# Tuning a nanobody against a putative T6SS immunity lipoprotein

The target was a putative type VI secretion system (T6SS) immunity periplasmic lipoprotein from Enterobacterales. The site spanned several strand residues and the adjoining loops.

Target sequence: MKKHLLLFVPLFLSGCPMGDRINQHPAQAEVINGKLCVFVNQKNVVKNENILNVRIWKGGNNKYVYDKSYAMNPIPLEAGKCIPEISDFNFVSGAIYSITIQTPLNPYKTKFIFNKDGDEVRLEK

Starting nanobody: QVKLEESGGGLVQAGGSLRLSCAASGRTLSSYDNGWFRQTPGKERELVAAIQASDGSTHYADSVKGRFTISRDNAKSTVYLQMNSLKPEDTAVYYCAAFDTPTMTYYWGPGTQVTVSS

In silico complex, binder last:
């Protein structure tokens, strides 16, 4: 997909500054020990903050399928640490998901298609 | 904006019960996370109980589990804390809190005193 933007990419080869992405806050989704792990890499943490909520959206739904608030008892966003509530969530194979980890200043987001065949979990991005 | 006002505090004997109310004005509570906090002199304000806006799920401090119950009446824009089996260590100023996710803003009431005598 990103290679299909080559018409405009050469115009930015001299240094696409991080400022172009100042509102972009990625989270990561990987399979670790056969389980889905959603986390924020140290390099992507904008500021040391507490998590205020964690939300899971499933494609085809008008509402979040999971919405956990920590607003009254915030927990620290620890870089590289799997979010346990996401790891324990029962994802449906073949469905598209968007996950948001919200802090006071920043949302951290990831999107993937979840696939499970027997014990094997794979994510398509 | 929302304004919060607690009521129902007072003096009660150990083993007794009180029900605190937190009335909201300005906006309804239905979209807010709510909490009850308490503070004694010289200590930091601590969470007692919380209720989540999205599904009404609750959380309690270990020291009050099984004795206190948080609930919410969205039609009356009121959050309650039912306090049973009160102990002298429950003596504190109790504060109602609301959190508005779209604005990332906390709202606090002025507090109500609860005093539990031996």
């Amino acid at each position: 997909m990103k290679k299909h933007l080559l018409l405009f990419v050469p115009l930015f080869l001299s240094g696409c500054p991080m400022g172009d992405r100042i509102n972009q806050h990625p989270a990561q989704a990987e399979v670790i020990n056969g389980k889905l792990c959603v986390f924020v890499n140290q390099k992507n943490v904008v500021k040391n903050e507490n998590i205020l909520n964690v939300r899971i959206w499933k494609g085809g739904n008008n509402k979040y399928v999971y919405d956990k608030s920590y607003a009254m008892n915030p927990i620290p966003l620890e870089a590289g640490k799997c979010i346990p509530e996401i790891s324990d969530f029962n994802f449906v194979s073949g469905a598209i998901y968007s996950i948001t980890i919200q802090t006071p200043l920043n949302p951290y987001k990831t999107k993937f298609i979840f696939n499970k065949d027997g014990d094997e979990v794979r994510l398509e991005k | 904006q929302v304004k919060l006002e607690e009521s129902g505090g007072g003096l009660v004997q150990a083993g007794g019960s009180l029900r605190l109310s937190c009335a909201a004005s300005g906006r309804t509570l239905s979209s807010y996370d709510n909490g009850w906090f308490r503070q004694t002199p010289g200590k930091e304000r601590e969470l007692v109980a919380a209720i989540q806006a999205s599904d009404g799920s609750t959380h309690y401090a270990d020291s009050v589990k099984g004795r206190f119950t948080i609930s919410r009446d969205n039609a009356k824009s009121t959050v309650y804390l039912q306090m049973n089996s009160l102990k002298p260590e429950d003596t504190a100023v109790y504060y109602c809190a609301a959190f508005d996710t779209p604005t990332m803003t906390y709202y606090w009431g002025p507090g109500t005193q609860v005093t539990v005598s031996s």

All structures and outcomes here were computed, and none was tested at the bench. Numbering is sequential along each chain, not by an antibody scheme.

At the start, target Met72 sat against binder Phe37, Leu47, Ala50, Ala97 and Tyr106. CDR1 and CDR2 met the target strand bearing Asp67 and Ser69, while CDR3 covered target Leu52, Ala71 and Pro104. Each variant was made from, and compared with, the best nanobody so far: the incumbent.

## 1. p.Asp33Gln + p.Phe99Leu + p.Thr101Ala

Asp33 in CDR1 hydrogen-bonded to target Ser69. In CDR3, Phe99 lay against target Leu52 and Ala71, and Thr101 grazed target Asn53 and Arg55. The variant ranked lower than the starting design. It had no reliable pose, so a disturbed hydrogen bond and reduced aromatic packing both remained possible causes.

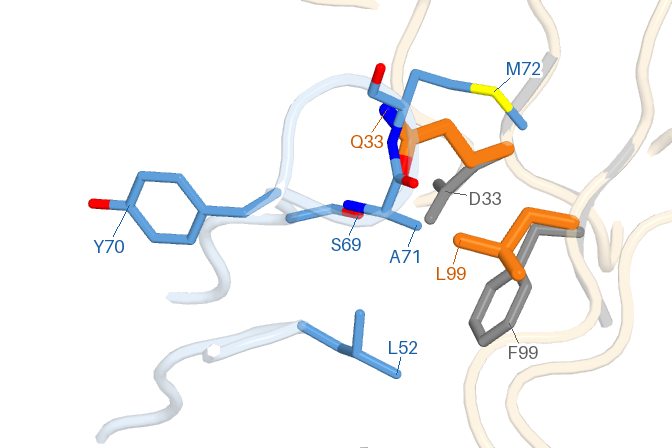
Binder p.Asp33Gln + p.Phe99Leu on the earlier pose, with old side chains gray, new ones orange, and target Leu52, Ser69 and Ala71 blue. These views use one predicted model apiece and draw its polar contacts as dashes; the text goes by what most predictions agree on, which may be fewer bonds.

## 2. p.Ala53Arg

Ala53 in CDR2 had no consistent contact with the target. Arginine outperformed it in silico, making this variant the incumbent. The new side chain formed a salt bridge with target Asp67, probably helping by reaching a carboxylate that a methyl group could not engage.

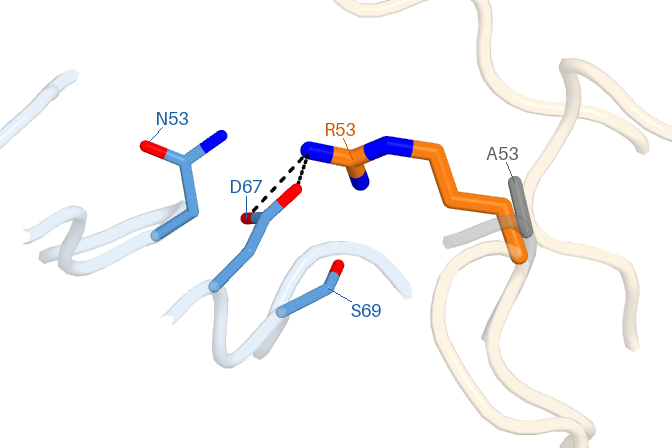
Binder p.Ala53Arg with target Asn53, Asp67 and Ser69.

## 3. p.Gln52Arg + p.Thr101Ser + p.Tyr106Leu

Gln52 in CDR2 and Tyr106 in CDR3 rested on target Ser69 and Ala71 respectively, each hydrogen-bonding to its partner's backbone. Binder Thr101 brushed target Asn53. The combination ranked far lower and could not be placed confidently. Two backbone hydrogen bonds were at risk, though no single mutation could be blamed.

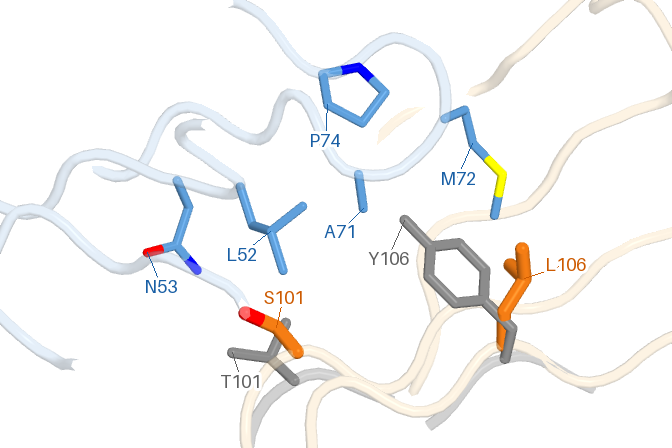
Binder p.Tyr106Leu + p.Thr101Ser on the earlier pose, near target Asn53, Ala71 and Met72.

## 4. p.Asn34Gln + p.Ala50Glu + p.Phe99Leu

Ala50 in CDR2 packed against target Met72, which Asn34 in CDR1 only skimmed, and binder Phe99 contacted target Ala71. This variant underperformed badly in silico, with no dependable pose. A carboxylate beside the nonpolar methionine was a plausible cause, but the other mutations may have contributed.

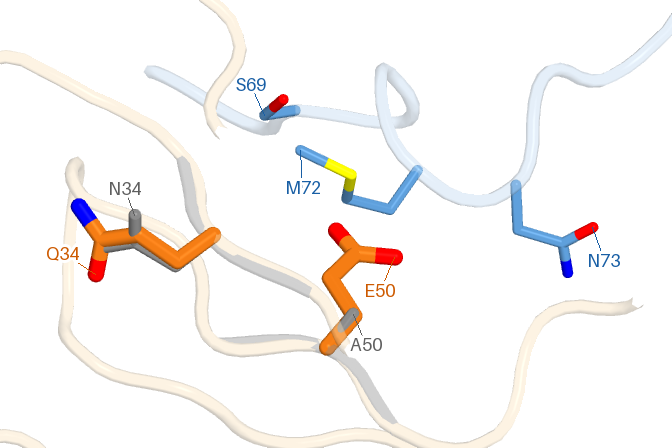
Binder p.Ala50Glu + p.Asn34Gln on the earlier pose, near target Ser69, Met72 and Asn73.

## 5. p.Gly35Pro

Gly35 in CDR1 made marginal contact with target Met72. Proline ranked far lower and left the docking uncertain. It restricts the backbone and removes an amide hydrogen, so it may have distorted the binder surface under the methionine.

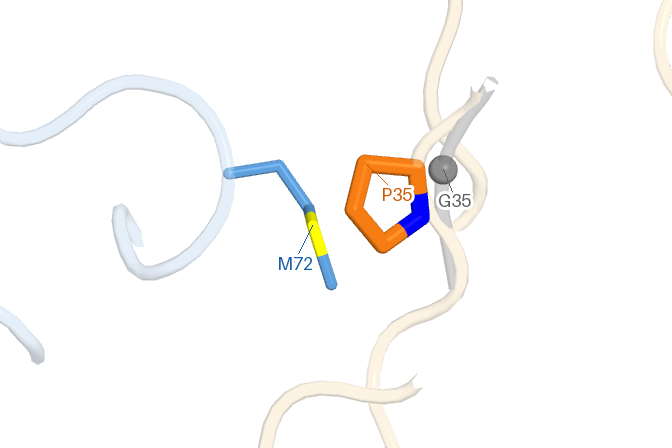
Binder p.Gly35Pro on the earlier pose, beside target Met72.

## 6. p.Tyr106Lys

Binder Tyr106 lay on target Ala71 and hydrogen-bonded to its backbone. With lysine there, the design ranked far below the incumbent. No trustworthy pose emerged; a flexible, charged chain was presumably a poor substitute for a rigid ring with a polar tip.

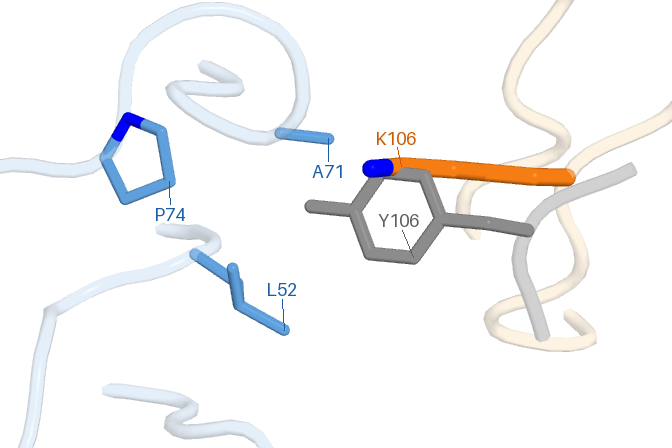
Binder p.Tyr106Lys with target Leu52, Ala71 and Pro74.

## 7. p.Gln52Tyr

Binder Gln52 touched target Ser69 and hydrogen-bonded to its main chain. Tyrosine ranked higher and was carried forward alongside Arg53. The hydrogen bond disappeared, but Tyr52 packed across target Ser69, Tyr70 and Met72. Broader coverage of the strand and loop apparently outweighed the lost polar contact.

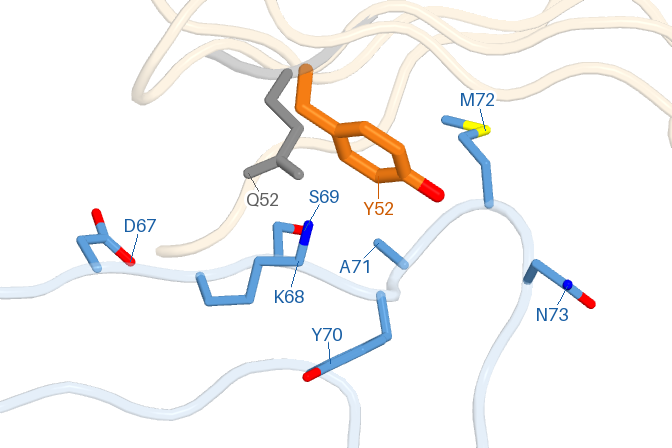
Binder p.Gln52Tyr with the target segment from Asp67 to Asn73.

## 8. p.Gly35Ala + p.Ser54Val + p.Tyr106Ile

Binder Gly35 grazed target Met72. Ser54 in CDR2 and Tyr106 in CDR3 contacted target Asp67 and Ala71 respectively, each with a hydrogen bond to the backbone. The variant ranked far lower and lacked a convincing pose. Valine and isoleucine side chains cannot hydrogen-bond, a likely cost, although the three effects were inseparable.

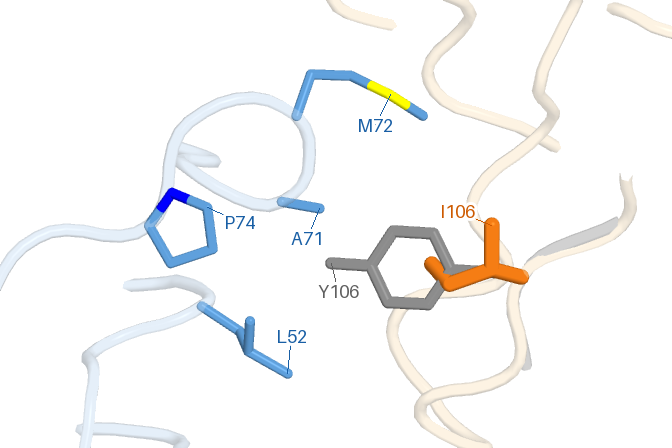
Binder p.Tyr106Ile on the earlier pose, near target Leu52, Ala71, Met72 and Pro74.

## 9. p.Ala97Glu

Ala97, at the base of CDR3, sat against target Met72. Glutamate underperformed by a wide margin in silico. The complex was not confidently modelled, but burying a charge in the largely nonpolar surroundings of the methionine would probably be costly.

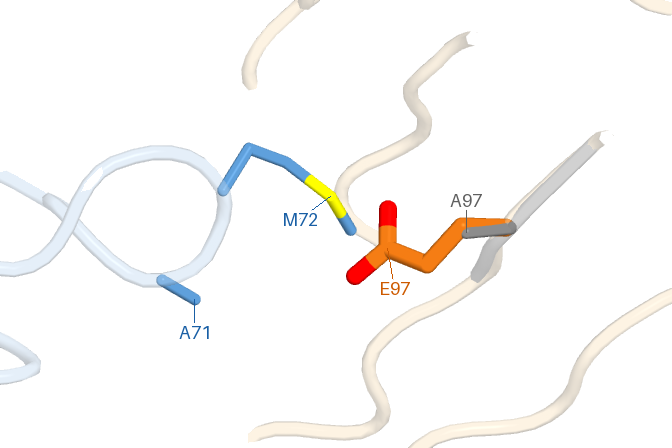
Binder p.Ala97Glu on the earlier pose, near target Ala71 and Met72.

## 10. p.Tyr52Phe

This mutation removed the hydroxyl from binder Tyr52, which covered target Ser69, Tyr70 and Met72. The design ranked far lower, without a reliable pose. An aromatic ring alone therefore seemed insufficient. The contacts did not explain why, since Tyr52 had shown no hydrogen bond to the target.

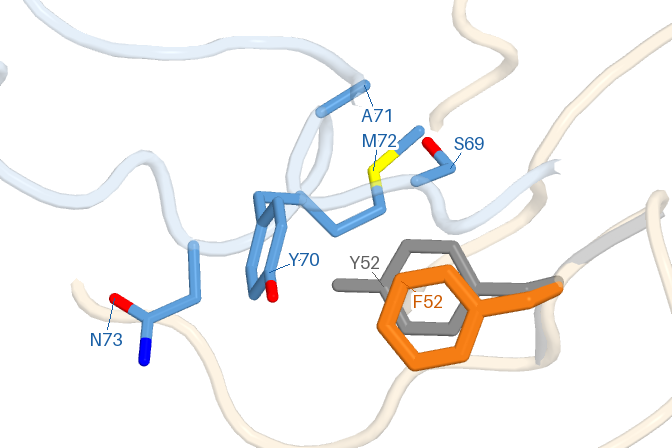
Binder p.Tyr52Phe on the earlier pose, near target Ser69, Tyr70 and Met72.

## 11. p.Tyr52Asp + p.Phe99Arg + p.Thr101Glu

Binder Tyr52 spanned target Ser69, Tyr70 and Met72, while in CDR3 Phe99 met target Ala71 and Thr101 skimmed target Asn53 and Arg55. Together the mutations underperformed heavily in silico, and the placement became uncertain. Trading two packing aromatics for charges may have cost more than glutamate could gain near target Arg55.

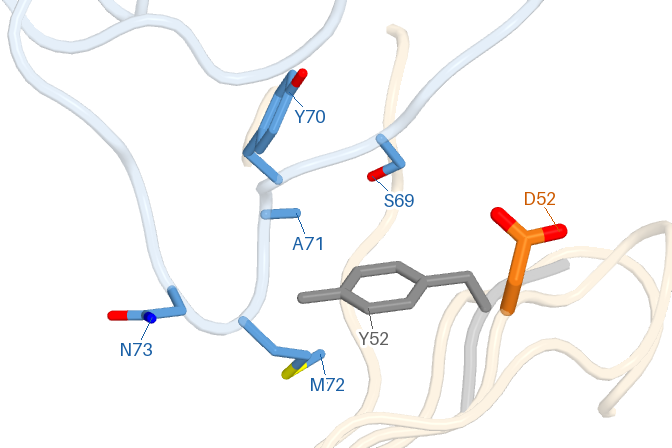
Binder p.Tyr52Asp on the earlier pose, near target Ser69, Tyr70 and Met72.

## 12. p.Tyr106Phe

Binder Tyr106 still packed against target Ala71 and bonded to its backbone. Phenylalanine ranked far lower and gave no dependable pose. Because only the hydroxyl was removed, this was the clearest suggestion that the hydrogen bond mattered, consistent with the earlier losses involving this position.

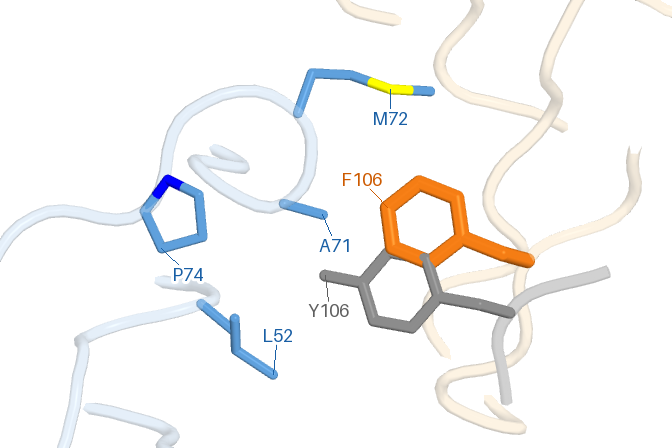
Binder p.Tyr106Phe with target Leu52, Ala71, Met72 and Pro74.

## 13. p.Ala97Val

Binder Ala97 presented its methyl group to target Met72. Valine ranked about level, so the incumbent kept alanine. Val97 also packed against the methionine, suggesting that this position accepted a little more nonpolar bulk, though not the longer, charged glutamate.

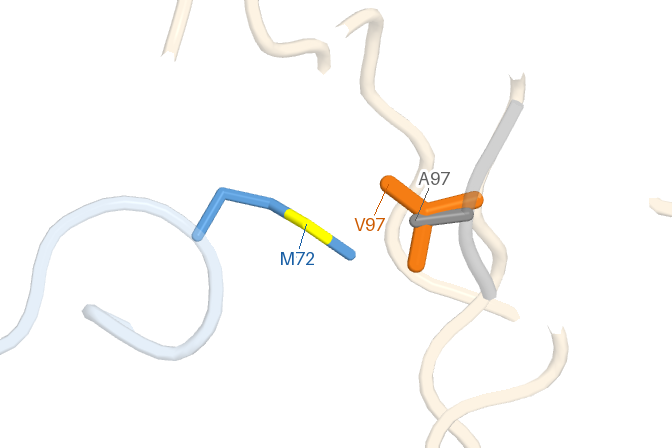
Binder p.Ala97Val beside target Met72.

## 14. p.His59Asp + p.Thr101Asn + p.Met104Ile

His59 in CDR2 brushed target Asn73. In CDR3, Thr101 grazed target Asn53 and Arg55, and Met104 lay against target Leu52, Gln102 and Pro104. The variant outperformed the incumbent in silico, and all three mutations were kept.

Binder Asn101 now hydrogen-bonded to target Asn53. Binder Ile104 retained target Gln102 and Pro104 but lost Leu52, and binder Asp59 still hardly reached target Asn73. The longer reach of the amide at position 101 was an attractive explanation, but no variant isolated it.

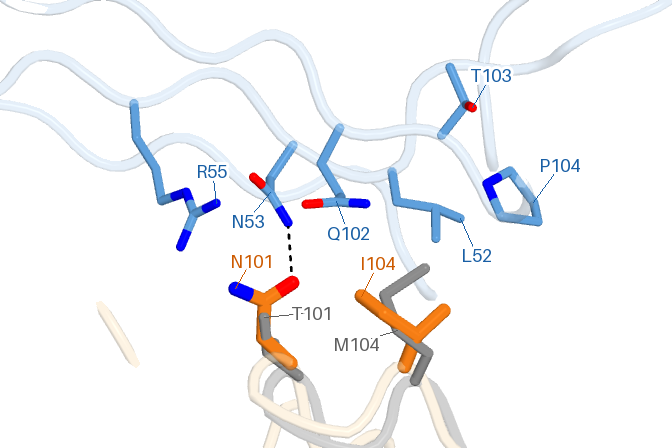
Binder p.Met104Ile + p.Thr101Asn with target Leu52, Asn53, Arg55, Gln102 and Pro104.

## 15. p.Asn34Leu

Binder Asn34 made only glancing contact with target Met72. The ranking was essentially unchanged, and leucine was not adopted. Its contact was just as marginal, so the extra hydrophobicity probably had little to act on. Binder Tyr106 also lost the packing against target Met72 that it had in the incumbent.

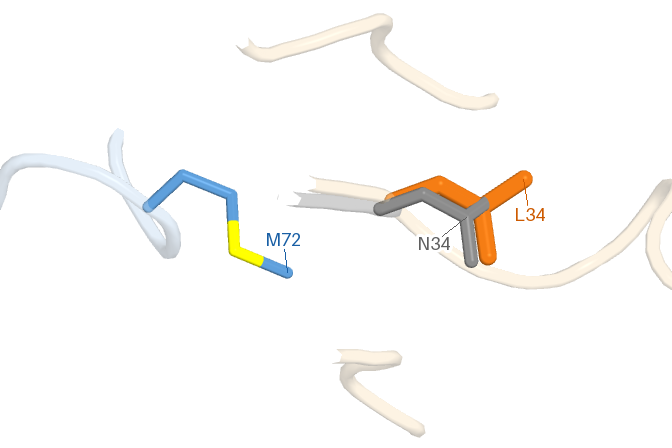
Binder p.Asn34Leu beside target Met72.

## 16. p.Leu29Ile

Leu29 in CDR1 had no persistent target contact. Isoleucine ranked about the same, and the incumbent stood. It too stayed off the interface, which probably explained the tolerance. Binder Tyr106 again lost its packing against target Met72, without evident cost.

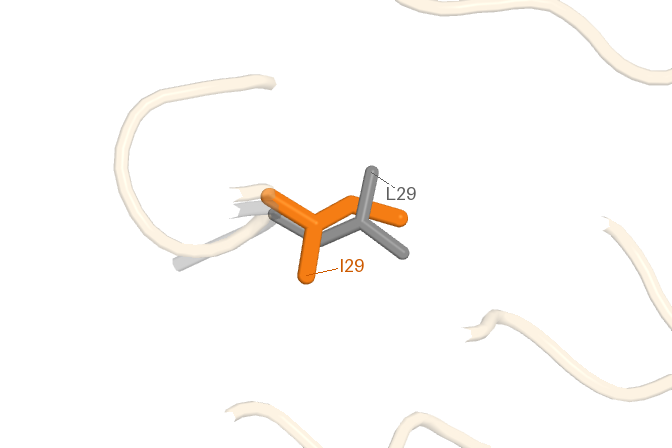
Binder p.Leu29Ile, with no target residue close enough to draw.

## 17. p.Asp33Asn

Binder Asp33 hydrogen-bonded to target Ser69 and rested against target Ala71. Its neutral counterpart ranked far lower and could not be docked with confidence. Since the two side chains have nearly the same shape, the carboxylate itself seemed important, perhaps as a stronger hydrogen-bond acceptor.

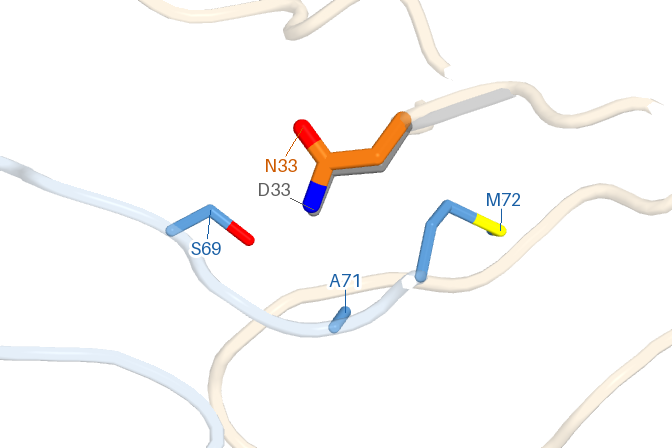
Binder p.Asp33Asn on the earlier pose, near target Ser69, Ala71 and Met72.

## The resulting design

The best design was variant 14, carrying p.Gln52Tyr + p.Ala53Arg + p.His59Asp + p.Thr101Asn + p.Met104Ile. It ranked far higher than the start, and its predicted interface was moderately confident.

Final sequence: QVKLEESGGGLVQAGGSLRLSCAASGRTLSSYDNGWFRQTPGKERELVAAIYRSDGSTDYADSVKGRFTISRDNAKSTVYLQMNSLKPEDTAVYYCAAFDNPTITYYWGPGTQVTVSS

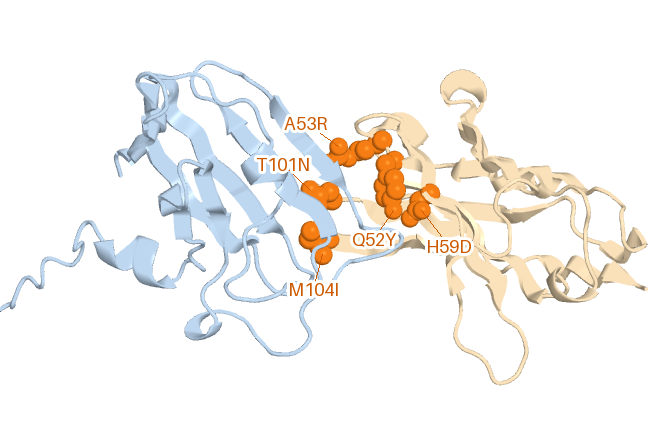
The whole final complex, with the target pale blue, the binder pale orange and side chains that differ from the start as orange spheres.

## What this target wanted from a binder

The predictions favored an uncharged seat for target Met72, built from binder framework residues Phe37 and Leu47 together with Ala50, Tyr52 and Tyr106. Nearby, binder position 97 accepted alanine or valine.

They also favored specific polar groups around that seat: binder Asp33 bonding to target Ser69, Arg53 pairing with target Asp67, and Tyr106 bonding to the backbone of target Ala71. Tyrosine was preferred at binder positions 52 and 106, and phenylalanine could replace neither.

Other contacts were changed only in combination, so their support was weaker: binder Ser54 to the backbone of target Asp67, Phe99 on target Leu52 and Ala71, Asn101 to target Asn53, and Ile104 on target Gln102 and Pro104.

The changes to avoid, by these predictions, were glutamate in the methionine's seat, proline at binder position 35, neutralizing binder Asp33, and removing the hydroxyl from either interface tyrosine.